The target is a zinc finger CGNR domain-containing protein from Actinomycetes.

Target sequence: MPDLDRADLLLDLLNSAPVVGAGAGAGVDDLLDTDARAREWARSRGGAGTPVEAAHLRAARGVLQEVVRDRRPAADLQPFVDGVTWRPEIGAAGLRLYRHTGAAGDADRLLAVAAVLAWGALAERMPGRLRPCANGECHLFLLDRSRANTARWCSMRSCGNRMKARRHHARETPGTTGSGTP

Starting minibinder sequence: SAKKAYEEGKKLYKEAQGDKLLDFFIEASRKNYKKKGLKSEAEQDAALAKLMKEIYESYKKKKKQ

Predicted structure:
């Protein structure tokens, strides 16, 4: 099994707490902050949708984000994947590797394990391609799959929305041009 | 007390998940609770104790299988 297949899961996890709003109204919209939100996030990605799973995902996210920012050693990811093994199977189409753990059905850990393994695969196979957005106030990360490997921004749409976003509904506080950042 | 429950929860967590994950788990959980309005250490300790016990009970249930 190539863990690169879960690079989208890794990016989704790294980017699950984006900054929204601008200036003094800016804040973090953490998609994993309640059990209900974490359940929906996890279940749509093949997870169990439990509070225990959410706690593991938050822990893995925190370490992964710091590792990608070069603020924490990659060795700190090891405990998240301790006990993971692979079982080879030979069939007509060749070799397949199936992931197993000693606790094998710990569904609460499977997504966090997959994200950490995806990081390891990316670090090995695509070095230098996973990086934080160059905007220091942006909390997002990007994976540059282009030949030039020069992308600096997570995306203009996401970064633009966070930096210039006005409240969608003007009932509570108006967005003003004088308080926004470009 | 919330602190006593928290210290007991840490022992249960370690039995279920090992020592190496504990600090990462606590750090992430406290950060999350602070964002949700649990500002005091006692409130955070109580929430952590409950979650760590839940993790332990899940582990015990699977071990009996």
């Amino acid at each position: 099994m190539p863990d690169l297949d879960r690079a989208d899961l890794l990016l989704d996890l790294l980017n699950s707490a984006p900054v929204v709003g601008a200036g003094a109204g800016a804040g973090v919209d953490d998609l994993l902050d309640t059990d209900a939100r974490a359940r929906e996030w996890a279940r749509s990605r093949g997870g169990a949708g439990t509070p225990v799973e959410a706690a593991h995902l938050r822990a893995a996210r925190g370490v992964l984000q710091e590792v990608v920012r070069d603020r924490r050693p990659a060795a700190d990811l090891q405990p998240f994947v301790d006990g993971v093994t692979w079982r080879p199977e030979i069939g007509a189409a060749g070799l397949r590797l199936y992931r197993h753990t000693g606790a094998a059905g710990d569904a609460d850990r499977l997504l966090a394990v997959a994200a950490v393994l995806a990081w390891g695969a990316l670090a090995e196979r695509m070095p230098g391609r996973l990086r934080p957005c160059a905007n220091g106030e942006c909390h997002l990360f990007l994976l540059d799959r282009s030949r030039a490997n020069t992308a600096r921004w997570c995306s203009m749409r996401s970064c633009g929305n966070r930096m210039k976003a006005r409240r969608h509904h003007a009932r509570e506080t108006p967005g003003t041009t004088g308080s926004g950042t470009p | 007390s919330a602190k006593k429950a928290y210290e007991e929860g840490k022992k249960l967590y370690k039995e279920a998940q090992g020592d190496k994950l504990l600090d990462f788990f606590i750090e992430a959980s406290r950060k999350n609770y602070k964002k949700k309005g649990l500002k005091s250490e006692a409130e955070q300790d109580a929430a952590l104790a409950k979650l760590m016990k839940e993790i332990y009970e899940s582990y015990k249930k699977k071990k009996k299988q």

All structures and effects on binding described here come from computation rather than measurement.

The first round applies K20L/L51M to the starting design, the initial reference, and predicted affinity decreases sharply. In the reference, K20 on the binder's second helix rests against target P79, while L51 on the third helix only grazes target P51 and A55. The variant cannot be placed reliably on the target, and the loss cannot be assigned to either edit alone.

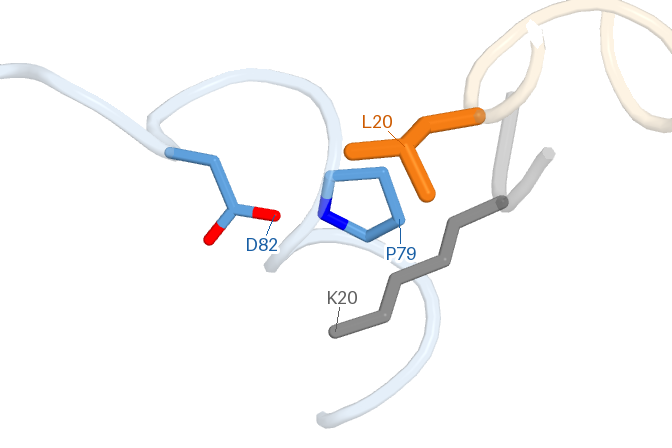
K20L is shown near target P79 and D82, with the old side chain in gray, the new one in orange and target residues in blue. The close-ups each come from a single predicted structure, whose polar contacts are dashed; a bond that most other predictions lack is treated as absent in the text.

N32E, in the second helix, is predicted to weaken binding greatly. The binder's asparagine hydrogen bonds to the backbone of target D33 and lies against D33 and R58. Glutamate leaves the binding mode uncertain, plausibly because it cannot donate a hydrogen bond and brings a negative charge close to the aspartate.

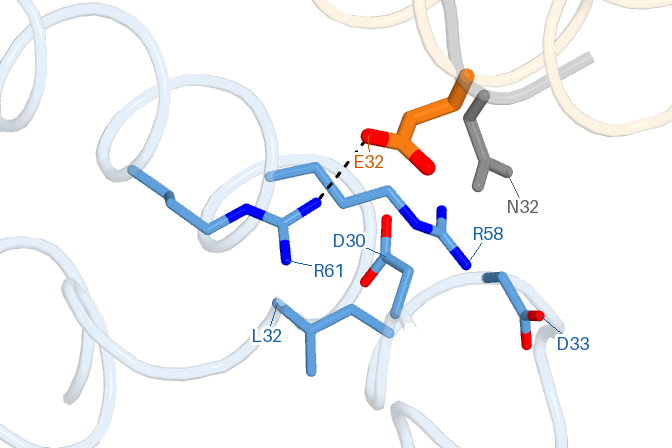
N32E is shown with target D30, L32, D33, R58 and R61.

With K36Q, computed binding is essentially unchanged. The lysine, a turn further along the same helix, leans on target D33, whereas glutamine hydrogen bonds to that residue's backbone. Elsewhere, binder K62 loses its salt bridge with target D108, which may offset the new bond. The edit is not kept.

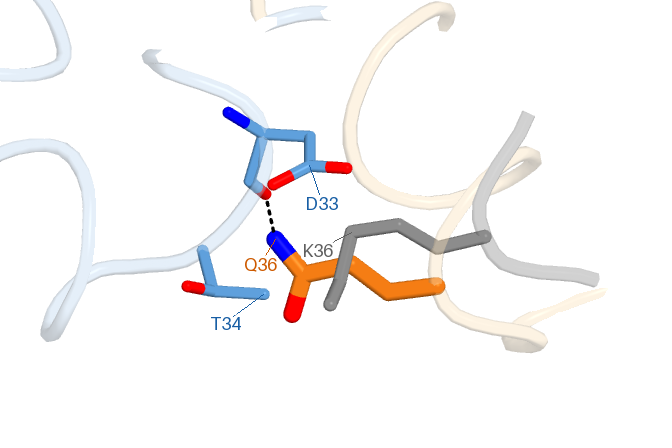
K36Q is shown beside target D33 and T34.

The next round tests L21F, and computed binding goes down steeply. This second-helix leucine sits against target P79 and F80, and with phenylalanine no dependable complex emerges. Since both side chains are hydrophobic, the likely difficulty is fitting a rigid ring into a space that suits leucine.

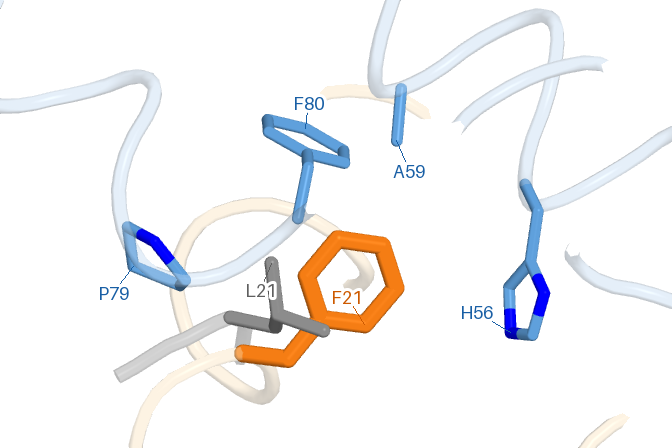
L21F is shown among target H56, A59, P79 and F80.

F24Q/K35A is predicted to be very harmful. Both positions lie on the second helix, where F24 spreads across target V63, R72, D76 and F80, and K35 forms a salt bridge with target D30, although it also lies near the like-charged R61. The variant has no well-defined placement. Losing the aromatic surface, the charge pair or both could be responsible.

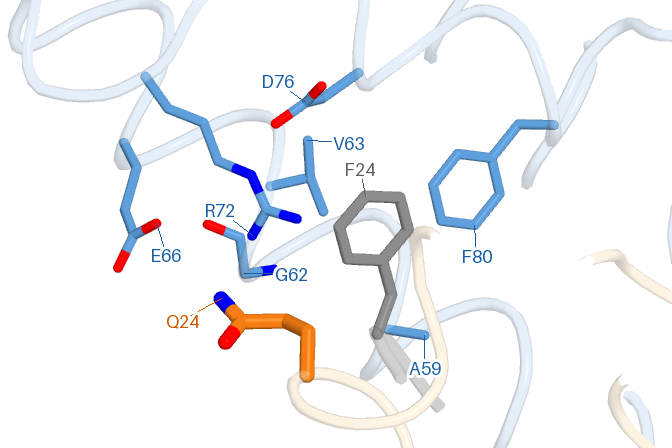
F24Q is shown with surrounding target residues, including V63, R72, D76 and F80.

For F24V, predicted affinity decreases. Valine still meets target V63 and F80 but no longer reaches R72 or D76, and binder Q17 loses contact with target H56. Hydrophobic character alone therefore seems insufficient here, and the breadth of the phenyl ring appears to matter.

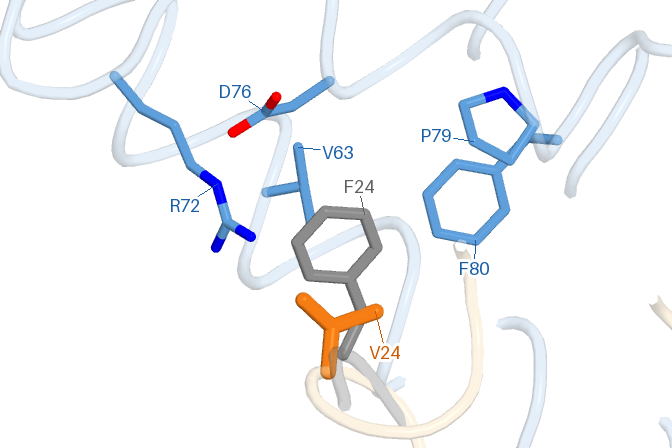
F24V is shown against target V63, R72, D76, P79 and F80.

L21W is predicted to weaken binding. The leucine's fit against target P79 and F80 again gives way to an uncertain binding mode. Both aromatic replacements thus point to a preference for a compact aliphatic side chain, although the contacts do not explain why the bulkier tryptophan costs less than phenylalanine.

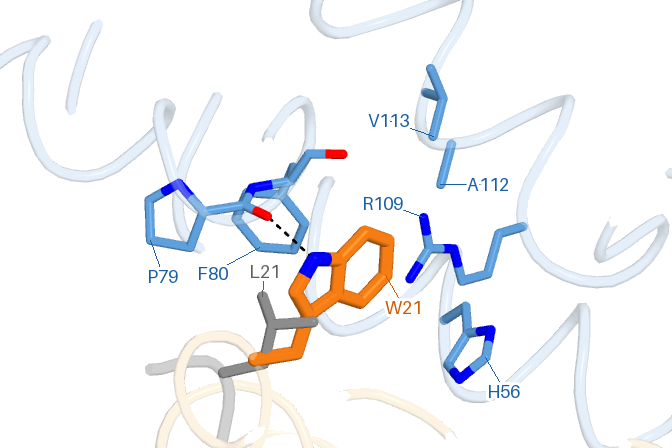
L21W is shown with nearby target residues, including H56, P79, F80 and R109.

Under K36N, computed binding goes up, and the variant becomes the reference. Asparagine replaces the lysine's loose contact with target D33 by a hydrogen bond to its backbone, and binder L51 now settles against target P51. Glutamine makes a bond to the same backbone without benefit, so that bond is unlikely to be the whole explanation. The shorter amide may hold the helix in a position that better suits the rest of the interface.

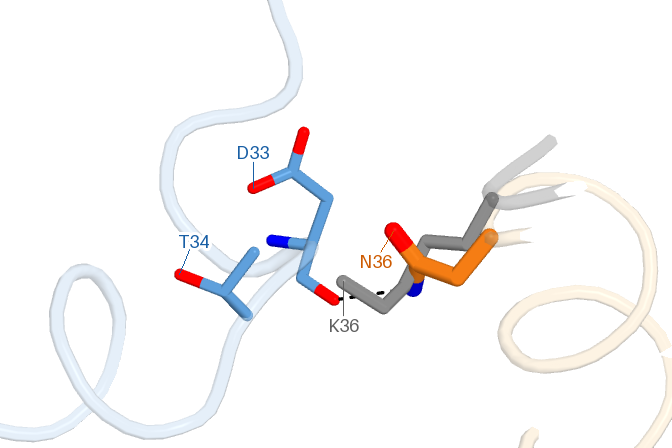
K36N is shown beside target D33 and T34.

E27D/S29P is predicted to weaken binding severely. In the current reference these second-helix residues make only glancing contacts, E27 with target R72 and S29 with target A55, yet the variant cannot be positioned with any certainty. Proline lacks a backbone amide hydrogen and may disrupt the helix that carries much of the interface, but its effect is not separated from that of shortening the acid.

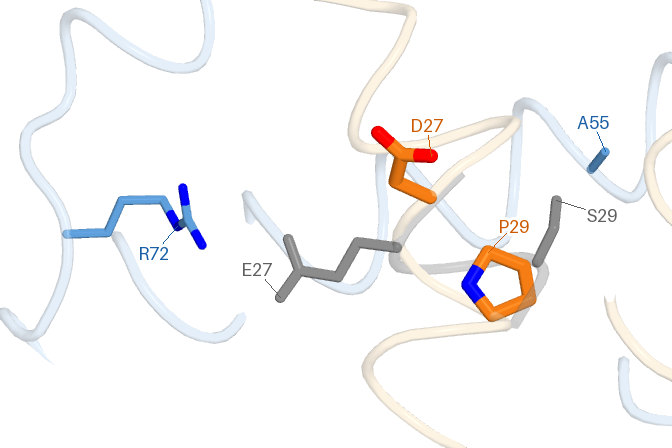
E27D/S29P is shown near target A55 and R72, with the variant laid onto the earlier design's pose.

The following round introduces I55M in the third helix, and predicted affinity increases markedly. Methionine lies against target V52, just as isoleucine does, and the new contacts arise elsewhere: binder Y13 hydrogen bonds to target H56, and binder F25 packs against the same histidine. The flexible, unbranched side chain may let the helices seat more closely around it. The edit joins K36N in the reference.

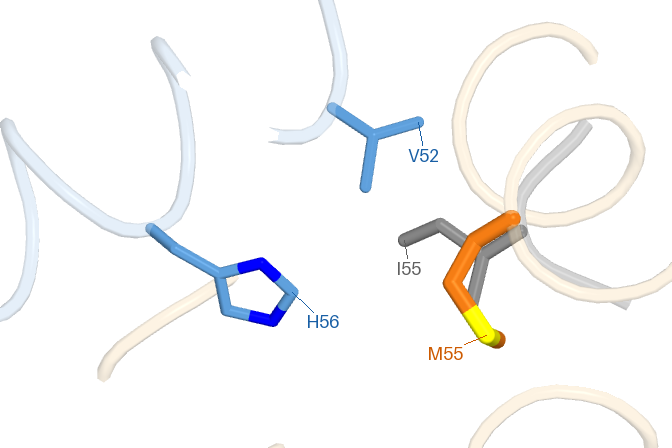
I55M is shown with target V52 and H56.

K20Y/F25T, both in the second helix, sends computed binding far down. Tyrosine keeps the lysine's contact with target P79, but threonine only brushes target A55 and A59, where phenylalanine covers A55 and H56. The bond from binder Y13 to H56 disappears, as does the contact of binder L51 with target P51. New contacts from binder F24, L51 and E54 evidently do not compensate. Removing the ring beside H56 is a plausible cause, though the pairing leaves this unproven.

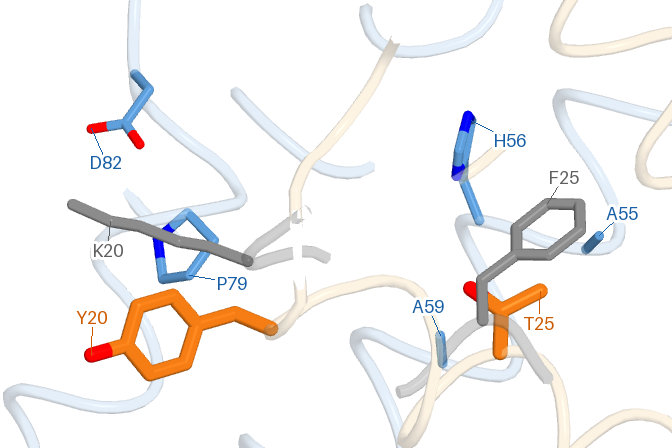
K20Y/F25T is shown with target A55, H56, A59, P79 and D82.

K20E is predicted to be harmless but brings no gain, so the reference stands. Glutamate rests on target P79 as lysine does. Tolerance of a charge reversal suggests that this contact depends on the side chain's carbon stem more than on its charged tip.

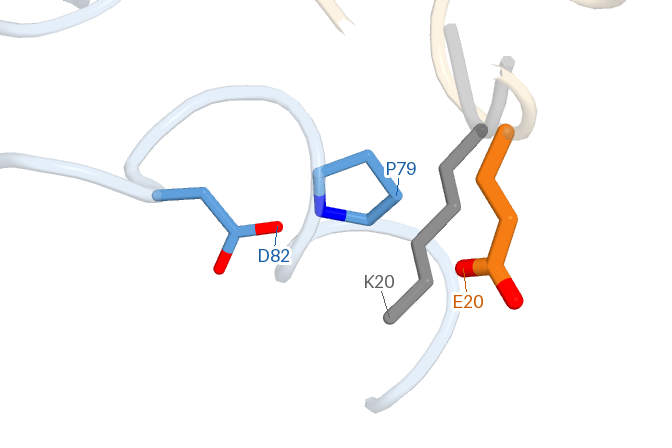
K20E is shown near target P79 and D82.

With F25Y, predicted affinity decreases substantially. Tyrosine stays against target H56 and hydrogen bonds to it, while trading contact with target A55 for A59. Meanwhile, binder Y13 loses its own bond to H56, binder Q17 loses its bond to target R109, and binder L51 shifts from target P51 to A55. The added hydroxyl may compete with Y13 and displace its neighbors, so that a new hydrogen bond comes at the expense of established ones.

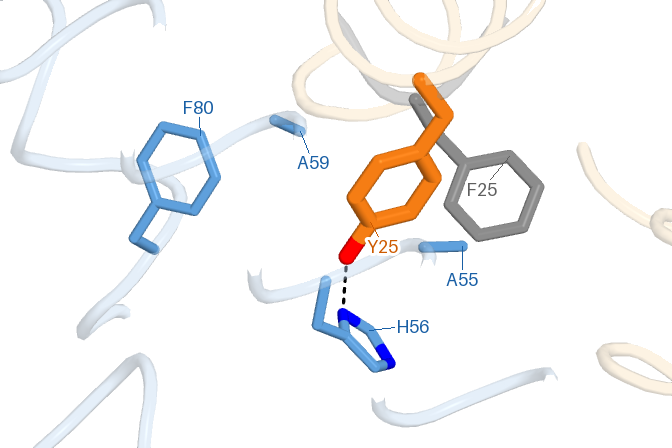
F25Y is shown among target A55, H56, A59 and F80.

Q17Y, in the first helix, is predicted to be strongly harmful. By this stage the glutamine hydrogen bonds to D106 and R109 in a target loop, a task suited to an amide that can both donate and accept. Tyrosine gives up these bonds and lies against target H56, which loses its bond to binder Y13. Binder L51 also leaves target P51 and V52. Although binder F24 and M55 gain contacts, the added packing seems a poor substitute for the polar network.

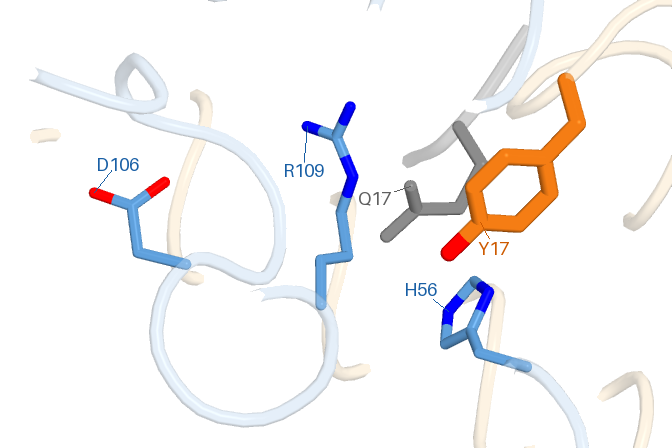
Q17Y is shown with target H56, D106 and R109.

The third-helix pair S58Q/K62R is predicted to strengthen binding, and both edits enter the reference. Binder position 58 merely skims target D108, whether as serine or glutamine. K62, which forms salt bridges in the starting design, now only grazes target G105, D106 and A107, whereas arginine lies against D106 and forms a salt bridge with it. Its long reach and broad charged group make it the likelier source of the gain, although neither edit is tested alone.

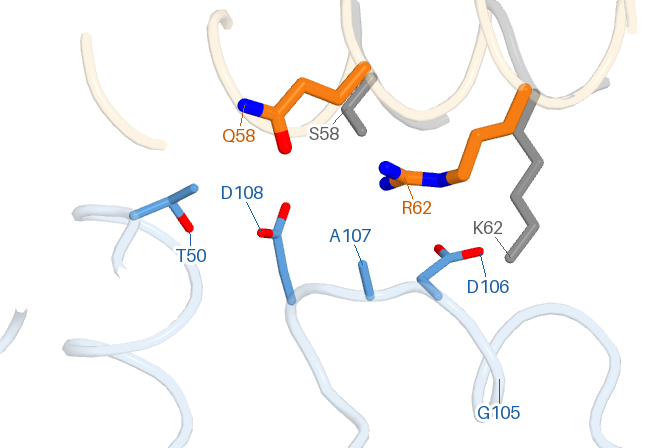
S58Q/K62R is shown near target T50, G105, D106, A107 and D108.

For A2S/N32Q, computed binding goes down, and neither edit is retained. Binder position 2, in the first helix, has no persistent target contact with either side chain. Glutamine at position 32 preserves the backbone hydrogen bond to target D33 and the packing on D33 and R58, but binder Q17 loses its bond to target D106. The longer amide may shift the binder, though the local contacts do not explain the decrease and A2S may contribute.

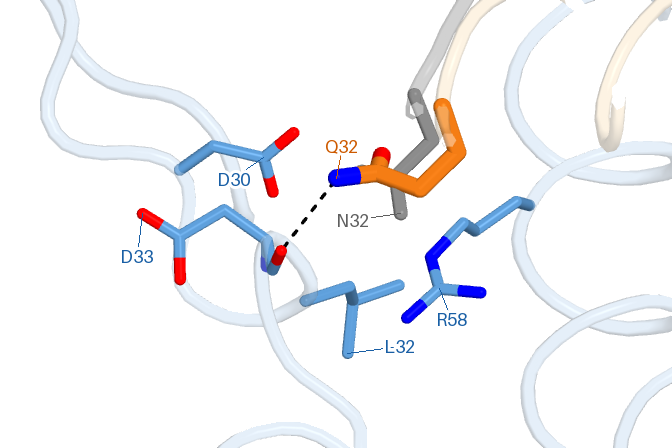
N32Q is shown with target D30, L32, D33 and R58.

The best design overall carries K36N/I55M/S58Q/K62R. Its modelled interface is well defined, and it is predicted to bind far more strongly than the starting design.

Final sequence: SAKKAYEEGKKLYKEAQGDKLLDFFIEASRKNYKKNGLKSEAEQDAALAKLMKEMYEQYKKRKKQ

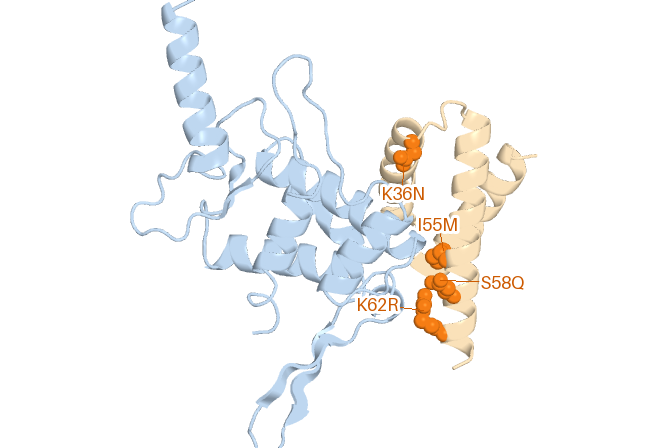
The whole final complex is shown with the target in pale blue, the binder in pale orange and the side chains that differ from the start as orange spheres.

The predictions favor a hydrophobic center on the binder's second helix, with leucine at 21 against target P79 and F80, phenylalanine at 24 across V63, D76 and F80, and phenylalanine at 25 over A55 and H56. Binder A28 fits against target R58 and A59, while position 20 accepts lysine or glutamate. On the third helix, L51 and a flexible methionine at 55 cover the patch formed by target P51 and V52.

Around this center, the predictions favor well-matched polar groups. Binder Y13 bonds to target H56, and binder Q17 to target D106 and R109. Short asparagine amides at 32 and 36 engage the backbone of target D33, while binder K35 and R62, the latter tested together with Q58, pair with target D30 and D106 respectively.

They disfavor aromatic rings at binder positions 17 and 21, a small side chain at 24, an added hydroxyl at 25 and an acid at 32. Threonine at 25, proline at 29 and glutamine at 32 are also suspect, though each appears only alongside another edit. Above all, new contacts are not expected to help when they displace the bonds to target H56 and the loop bearing D106 and R109.